# Review of a minibinder design series against a UspA domain-containing protein

The target is a UspA domain-containing protein from Bacteria.

Target sequence: MLNFKNILYSIDLDSKNISSLEKALEFAQFFNCPIHILYVNDIEAGYRHPTDREDAVALRVKEIVPESILENLDIIYAVSKGKTAEEIFRYAQNNNIDLIIVGHKHRGKLYSSLFDSTDVNIIDAASLPVLVIPEK

Starting binder sequence, 65 residues: GKRWVFVLDIDEEDEEITRKAIRASARGIQDIVNSGVDAEVKFSGNKVTITQDGVTITYTIDLNQ

Every structure and every binding outcome described here was computed by a model; none was measured in a laboratory.

## The first strand and the helix beside it

The first candidate combined R3Q+S25V+Q30M. In the binder's first strand, Arg3 lay against the target's Tyr111 and formed a salt bridge with its Asp124. Ser25, in the binder's first helix, only grazed the target's Phe27. Gln30, further along that helix, hydrogen-bonded to Asn3 and rested on Phe31, both in the target. R3Q+S25V+Q30M in the binder was expected to lower affinity for the target, so the starting design remained the parent sequence. Gln3 now hydrogen-bonded to the backbone of the target's Leu128, Val25 settled on Phe27, and Met30 reached Met1, Asn3 and Phe31. Elsewhere, the binder's Lys2 lost its backbone hydrogen bond to Ser127. A likely contributor is charge: neutral glutamine cannot replace arginine's salt bridge with Asp124. The three swaps came together, though, so the blame cannot be assigned.

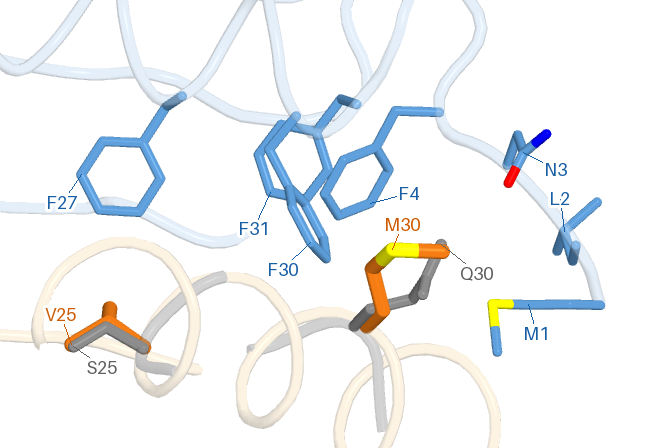
Close-up of S25V and Q30M, with the old side chains in gray, the new ones in orange and the target's Met1, Leu2, Asn3, Phe4, Phe27, Phe30 and Phe31 in blue. These views use one predicted model apiece and draw its polar contacts as dashes; the text follows the consensus of the predictions, so the two can differ.

The next candidate carried E12D+K42F+V55K. Glu12 sat in a loop, Lys42 in the second strand and Val55 in the fourth, and none of them had a steady contact with the target. Per the model, E12D+K42F+V55K probably boosted affinity for the target, and this candidate became the new parent sequence. Phe42 just brushed the target's Gly108, while Asp12 and Lys55 still touched nothing. The binder's Asp11, which was not swapped, picked up a salt bridge with Lys136. These modest changes do not clearly explain the gain, and it belongs to the set of three rather than to any one swap.

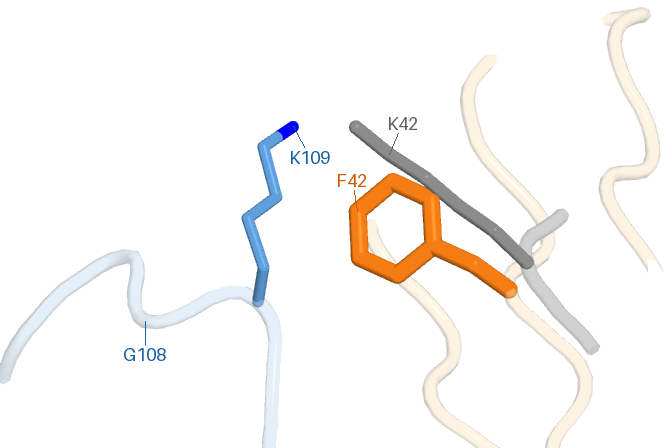
Close-up of K42F beside the target's Gly108 and Lys109.

F6P+R23K came next. Phe6 was in the middle of the binder's first strand, where its backbone hydrogen-bonded to Val130 and Val132 of the target and its ring lay on Leu131. Arg23, in the first helix, rested on the target's Phe30. Comment attached to F6P+R23K: it seemed to hurt predicted binding, and badly. The parent sequence was kept. The model could not place this candidate with confidence, so there are no new contacts to interpret. Proline is the likelier culprit, since its ring leaves the backbone nitrogen without a hydrogen and it fits poorly in a paired strand. Lysine preserves the positive charge at 23, but its share was not isolated.

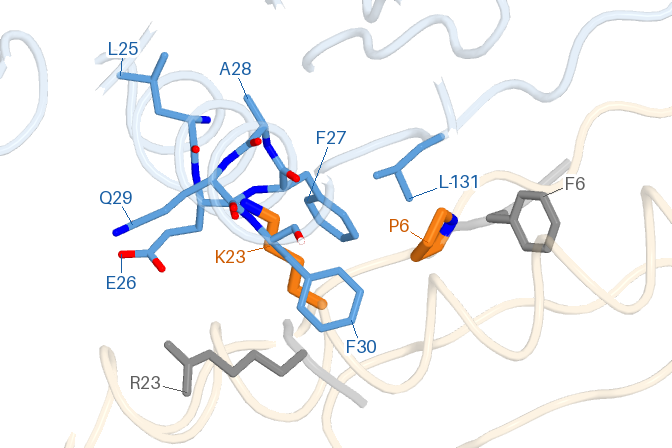
Close-up of F6P and R23K, with the variant laid onto the earlier design's pose, near the target's Leu25, Glu26, Phe27, Ala28, Gln29, Phe30 and Leu131.

S25L+G36D+F42K returned to two positions already visited. Ser25 still only grazed the target's Phe27, Gly36 sat in a loop away from the target, and Phe42 brushed Gly108. S25L+G36D+F42K vs. the parent sequence: much weaker, by prediction, and not carried forward. Leu25 packed against Phe27, while Asp36 and Lys42 had no steady contact. Around them, the binder's Arg27 came away from Phe30, Ile29 from Phe27 and Asp11 from Lys136. The bulkier leucine may have unsettled its neighbors on the helix, but the contacts do not show which swap did the damage.

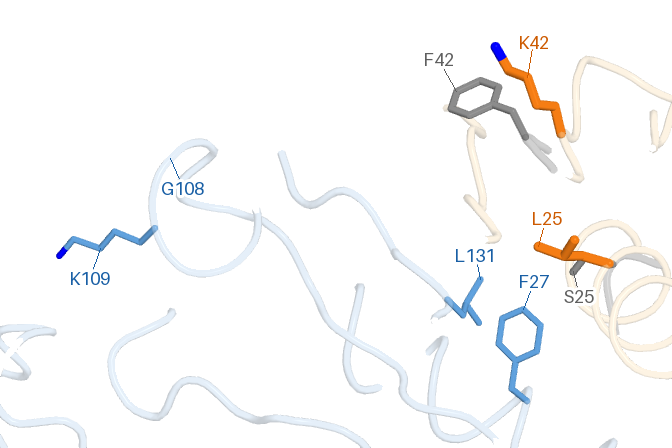
Close-up of S25L and F42K near the target's Phe27, Gly108, Lys109 and Leu131.

In Q30E+D31F+F42H, two swaps fell near the end of the binder's first helix and one in its second strand. In the parent sequence, Gln30 hydrogen-bonded to the backbone of the target's Leu2 and lay on its Phe31. The binder's Asp31 was only just within reach of Met1, and its Phe42 brushed Gly108. According to the prediction, the Q30E+D31F+F42H variant bound the target far worse than the parent sequence, which therefore stayed in place. Glu30 kept only a packing contact with Leu2, and the new Phe31 and His42 of the binder touched nothing steadily. Glutamate's negative charge probably suits this spot less well than neutral glutamine, though the other two swaps may also have contributed.

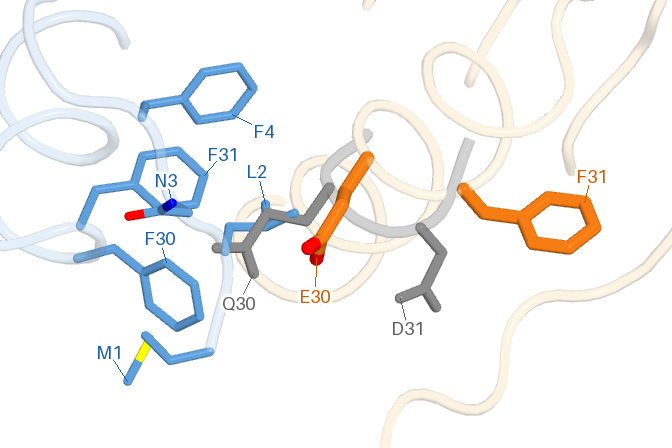
Close-up of Q30E and D31F near the target's Met1, Leu2, Asn3, Phe4, Phe30 and Phe31.

## Loop, second strand and the outer helix positions

E13D+S44K changed two binder residues that had no steady contact with the target: Glu13 in a loop and Ser44 in the second strand. Should the binder carry E13D+S44K, its affinity for the target was predicted to rise, and the pair was taken into the parent sequence. Neither new residue reached the target. The listed contacts even thinned, as the binder's Leu8 left Ile133 and Asp11 lost its salt bridge with Lys136. The interface therefore offers no explanation, and the two swaps cannot be told apart.

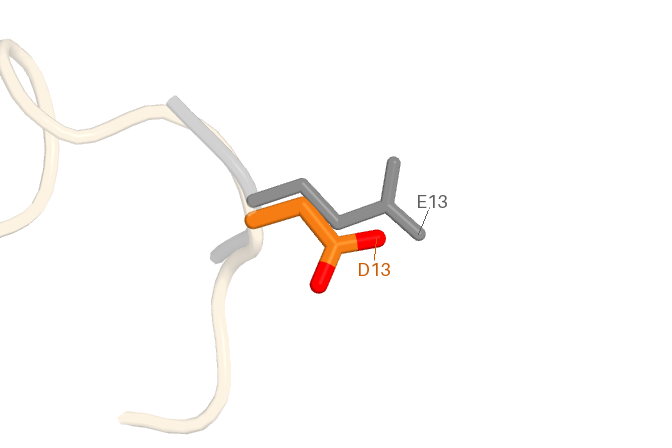
Close-up of E13D, with no target residue close enough to be drawn.

R19Q was tested alone. Arg19, in the binder's first helix, made a salt bridge with the target's Glu26. R19Q in the binder was expected to leave affinity for the target intact, and the parent sequence was not changed. Gln19 scarcely reached Glu26, and the binder's Ile29 drifted off Phe27. Glutamine has no charge to pair with glutamate, so this particular salt bridge probably contributes little.

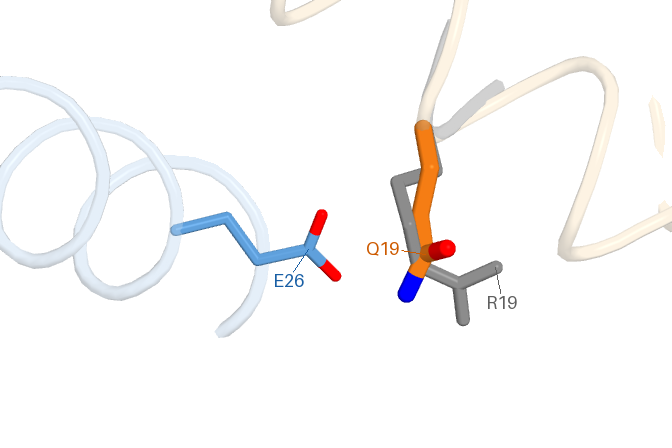
Close-up of R19Q beside the target's Glu26.

R27F, also a single swap, sat two turns further along the same helix. Arg27 rested on the target's Phe30. Per the model, R27F probably lowered affinity for the target, and arginine was retained. Phe27 of the binder lay on the same Phe30, with no other contact gained or lost. The contacts thus leave the drop unexplained; they show only that stacking one more aromatic side chain here was not enough to help.

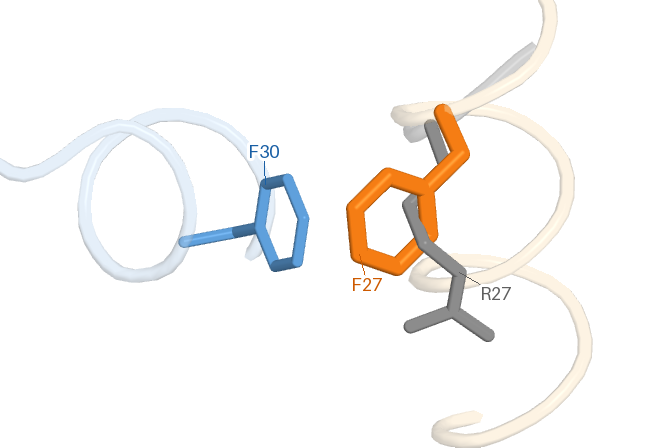
Close-up of R27F beside the target's Phe30.

## The strand core and its charged end

F6Y+D31P brought back the central strand position. Phe6 still paired through its backbone with the target's Val130 and Val132 and covered Leu131, while the binder's Asp31 hardly met Met1. Comment attached to F6Y+D31P: it seemed to hurt predicted binding by a wide margin, and it was set aside. No reliable placement came out of the model. Proline tends to disrupt helices, which may be reason enough, but tyrosine's added hydroxyl at position 6 could also have played a part.

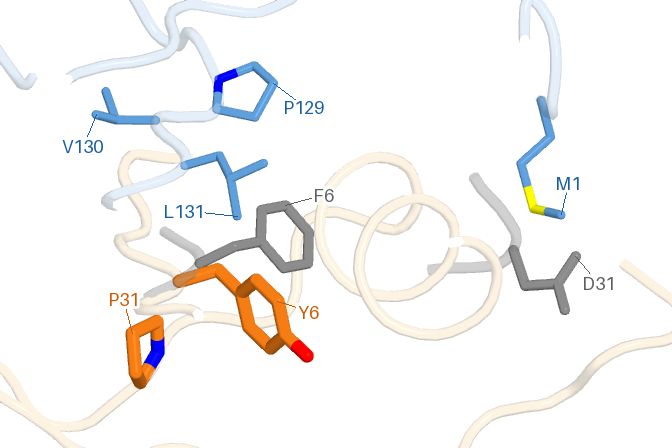
Close-up of F6Y and D31P near the target's Met1, Pro129, Val130 and Leu131.

W4Y exchanged one aromatic residue for another near the start of the binder's first strand. Trp4 lay on the target's Pro129, and its backbone was hydrogen-bonded to that of Val130. W4Y vs. the parent sequence: weaker, according to the model, so tryptophan stayed. Tyr4 kept both interactions, and the binder's Leu8 even gained Ile133. The likely difference is size, since tyrosine has less aromatic surface to lay over proline.

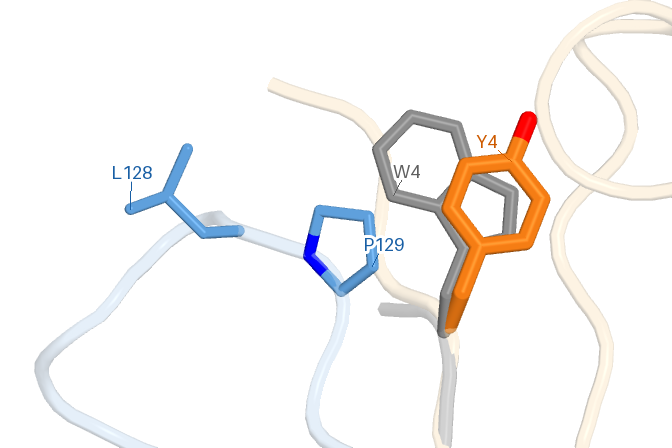
Close-up of W4Y beside the target's Leu128 and Pro129.

D9F+D11Y+I29H altered both a charged patch and a greasy one. The binder's Asp9 formed a salt bridge with Arg107 and touched Pro134, and Asp11 also lay against Arg107. On the helix, Ile29 nestled among the target's Phe4, Phe27 and Leu131. According to the prediction, the D9F+D11Y+I29H variant bound the target far worse than the parent sequence, which was left as it was. The model gave no trustworthy position for the binder. Removing two negative charges beside an arginine probably cost something, but polar histidine among nonpolar side chains is an equally open suspect.

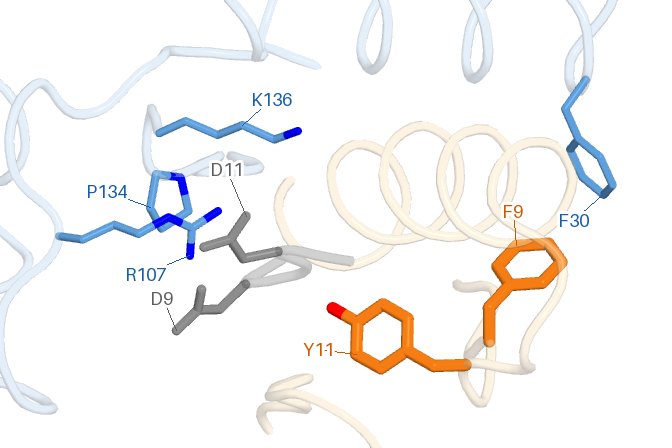
Close-up of D9F and D11Y, with the variant laid onto the earlier design's pose, near the target's Phe30, Arg107, Pro134 and Lys136.

## The helix and the second strand

G28Q changed a binder helix residue with no steady contact with the target. Should the binder carry G28Q, its affinity for the target was predicted to rise, and the swap entered the parent sequence. Gln28 did not touch the target either. Nearby, the binder's Leu8 regained Ile133 while Asp9 left Pro134. Because glycine is flexible and glutamine suits a helix better, the benefit may come from a steadier binder rather than from a new contact.

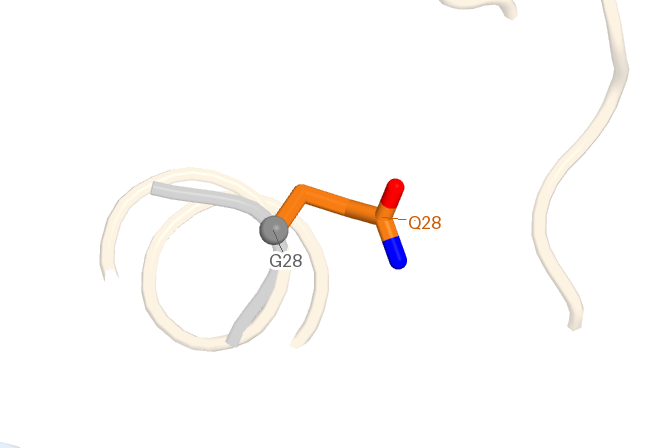
Close-up of G28Q, with no target residue close enough to be drawn.

R19Y+R23N+F42Y followed. Arg19 was barely in touch with the target's Glu26, whereas Arg23 formed a salt bridge with Glu26 and rested on Phe30. In the second strand, the binder's Phe42 now packed against Tyr111. R19Y+R23N+F42Y in the binder was expected to lower affinity for the target sharply, and none of it was kept. Again the model settled on no dependable pose. Asparagine is shorter than arginine and uncharged, so losing the Arg23 salt bridge is a plausible cause, though not an isolated one.

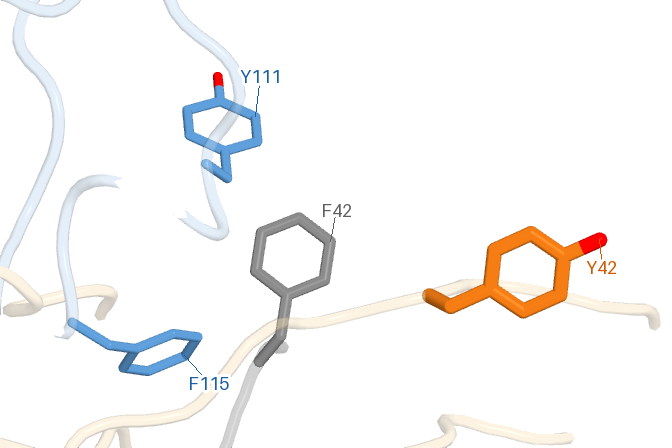
Close-up of F42Y, with the variant laid onto the earlier design's pose, near the target's Tyr111 and Phe115.

I10Y+V41Y placed two larger side chains at the margin. The binder's Ile10, in a loop, skimmed the target's Lys23, and Val41, in the second strand, skimmed Phe115. Per the model, I10Y+V41Y probably lowered affinity for the target by a large amount, and the parent sequence stood. Tyr10 packed on Lys23, but Tyr41 found no steady partner. Meanwhile the binder's Val5 and Val7 both left Phe115, and Val7 also left Leu114. The added bulk may have disturbed that nonpolar cluster, though which tyrosine was responsible is unknown.

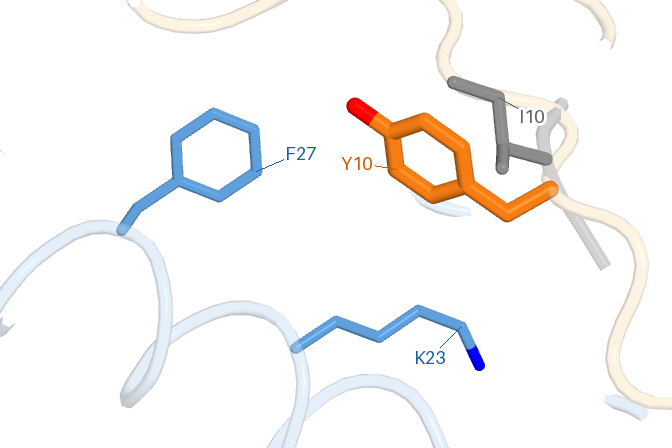
Close-up of I10Y near the target's Lys23 and Phe27.

## Side chains along the first strand and into the loop

F6L tested the central strand position by itself. Phe6 had the same role as before: backbone hydrogen bonds to Val130 and Val132, and a ring on Leu131. Comment attached to F6L: it seemed to hurt predicted binding severely, so phenylalanine remained. Leu6 nonetheless kept the backbone pairing and the contact with Leu131, so the contact list alone does not account for the loss. The probable reason is that leucine lacks the broad, flat ring that phenylalanine offers.

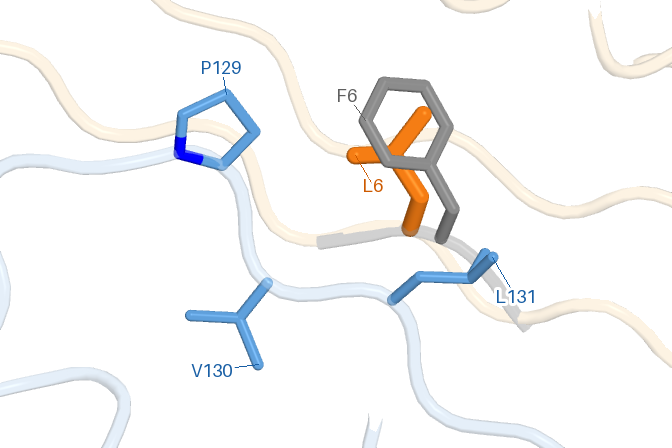
Close-up of F6L near the target's Pro129, Val130 and Leu131.

L8F moved two residues along the strand. Leu8 packed on the target's Phe27 and Ile133, and its backbone paired with Val132. L8F vs. the parent sequence: equivalent, as predicted, and leucine was kept. Phe8 held the backbone pairing and Phe27, giving up Ile133 for Lys23. Both side chains are nonpolar, which probably explains why either is accepted.

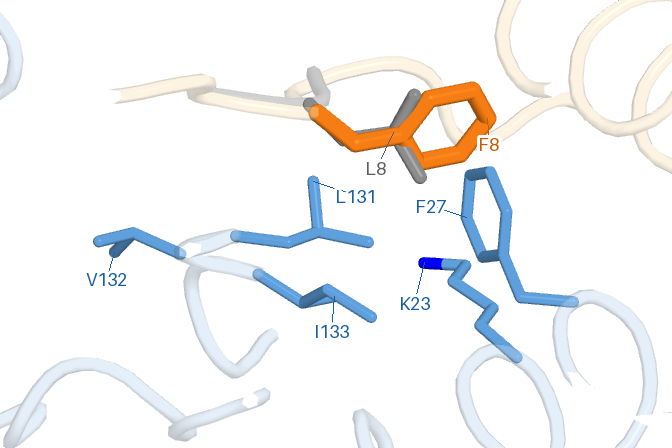
Close-up of L8F near the target's Lys23, Phe27, Leu131, Val132 and Ile133.

I10L was a small change in the loop after the strand, where Ile10 hardly met the target's Lys23. According to the prediction, the I10L variant bound the target no differently from the parent sequence, which was not updated. Leu10 had no steady contact. The two residues are similar in size and equally nonpolar, so little was likely to change.

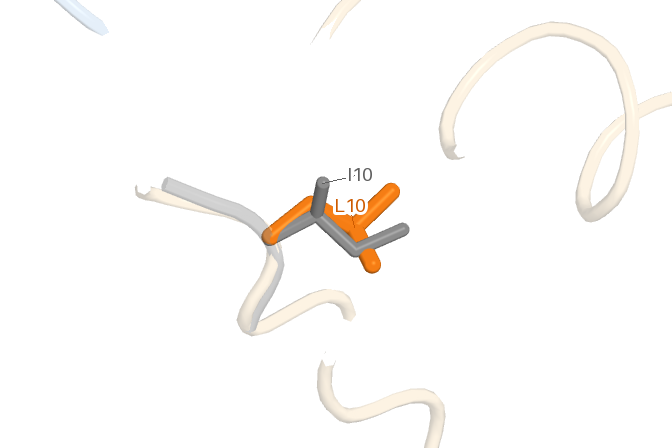
Close-up of I10L, with no target residue close enough to be drawn.

W4F+F6K+V41A altered two strand anchors and one marginal residue. Trp4 covered the target's Pro129 and paired with Val130, Phe6 paired with Val130 and Val132 over Leu131, and Val41 skimmed Phe115. Should the binder carry W4F+F6K+V41A, its affinity for the target was predicted to fall steeply, and the parent sequence was retained. The model offered no confident placement. Lysine's positive charge is a poor match for nonpolar Leu131, which probably mattered, but the swaps were not separated.

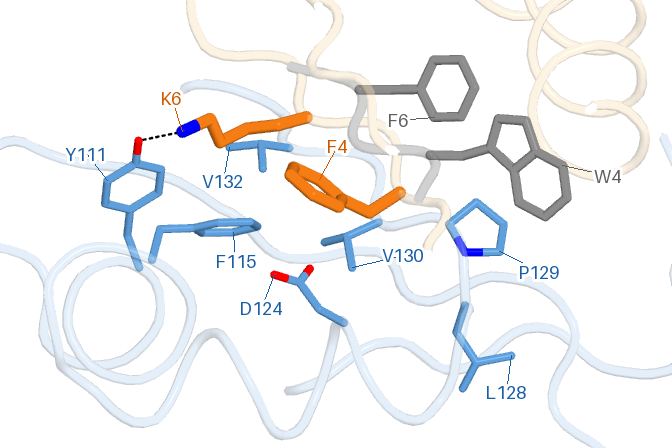
Close-up of W4F and F6K near the target's Tyr111, Phe115, Asp124, Leu128, Pro129, Val130 and Val132.

## The whole interface and what it asks of a binder

The best design overall was the G28Q candidate, which also carried E12D, K42F, V55K, E13D and S44K. Its predicted affinity was far better than that of the starting design, and its modelled interface was confident.

Best binder sequence: GKRWVFVLDIDDDDEEITRKAIRASARQIQDIVNSGVDAEVFFKGNKVTITQDGKTITYTIDLNQ

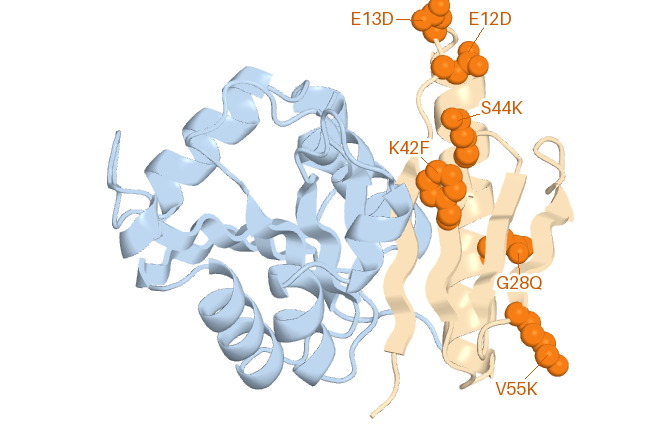
The whole final complex, with the target in pale blue, the binder in pale orange and the side chains that differ from the start shown as orange spheres.

The predictions favor a binder whose first strand pairs with the target's Val130 and Val132. Position 6 is the strictest: it wants phenylalanine. Leucine alone caused a large predicted loss, and proline, tyrosine and lysine all failed in combinations. Position 4 wants tryptophan over Pro129, with tyrosine a weaker substitute. Position 8 needs a nonpolar side chain and accepts leucine or phenylalanine. Valines at 5 and 7 suit the nonpolar patch around Phe115, though neither was itself varied.

At the strand's ends, charge matters. Arg3 faces Asp116 and Asp124, and its one replacement, in a mixed set, was unfavorable. Asp11 pairs with Lys136 in the best design, but that contact came and went without tracking the outcome.

On the helix, Ile22, Ala26 and Ile29 meet the target's Phe27 and its neighbors, so nonpolar side chains are the sensible default. Keep Arg23 near Glu26, Arg27 on Phe30, and neutral, polar Gln30 near Leu2 and Asn3. Only the Arg27 evidence comes from a single swap. Position 19 can lose its charge, and position 10 accepts isoleucine or leucine.

Phenylalanine at 42, now against Tyr111, arrived in a favorable set, and every set that replaced it did worse, though never alone. Larger residues at 25 also appeared only in losing sets, so serine is the cautious choice. Avoid proline in the pairing strand or the helix, and avoid charge over Leu131. Finally, do not neglect residues that never touch the target: the predicted gains came largely from swaps at such positions, and the contacts do not fully explain why.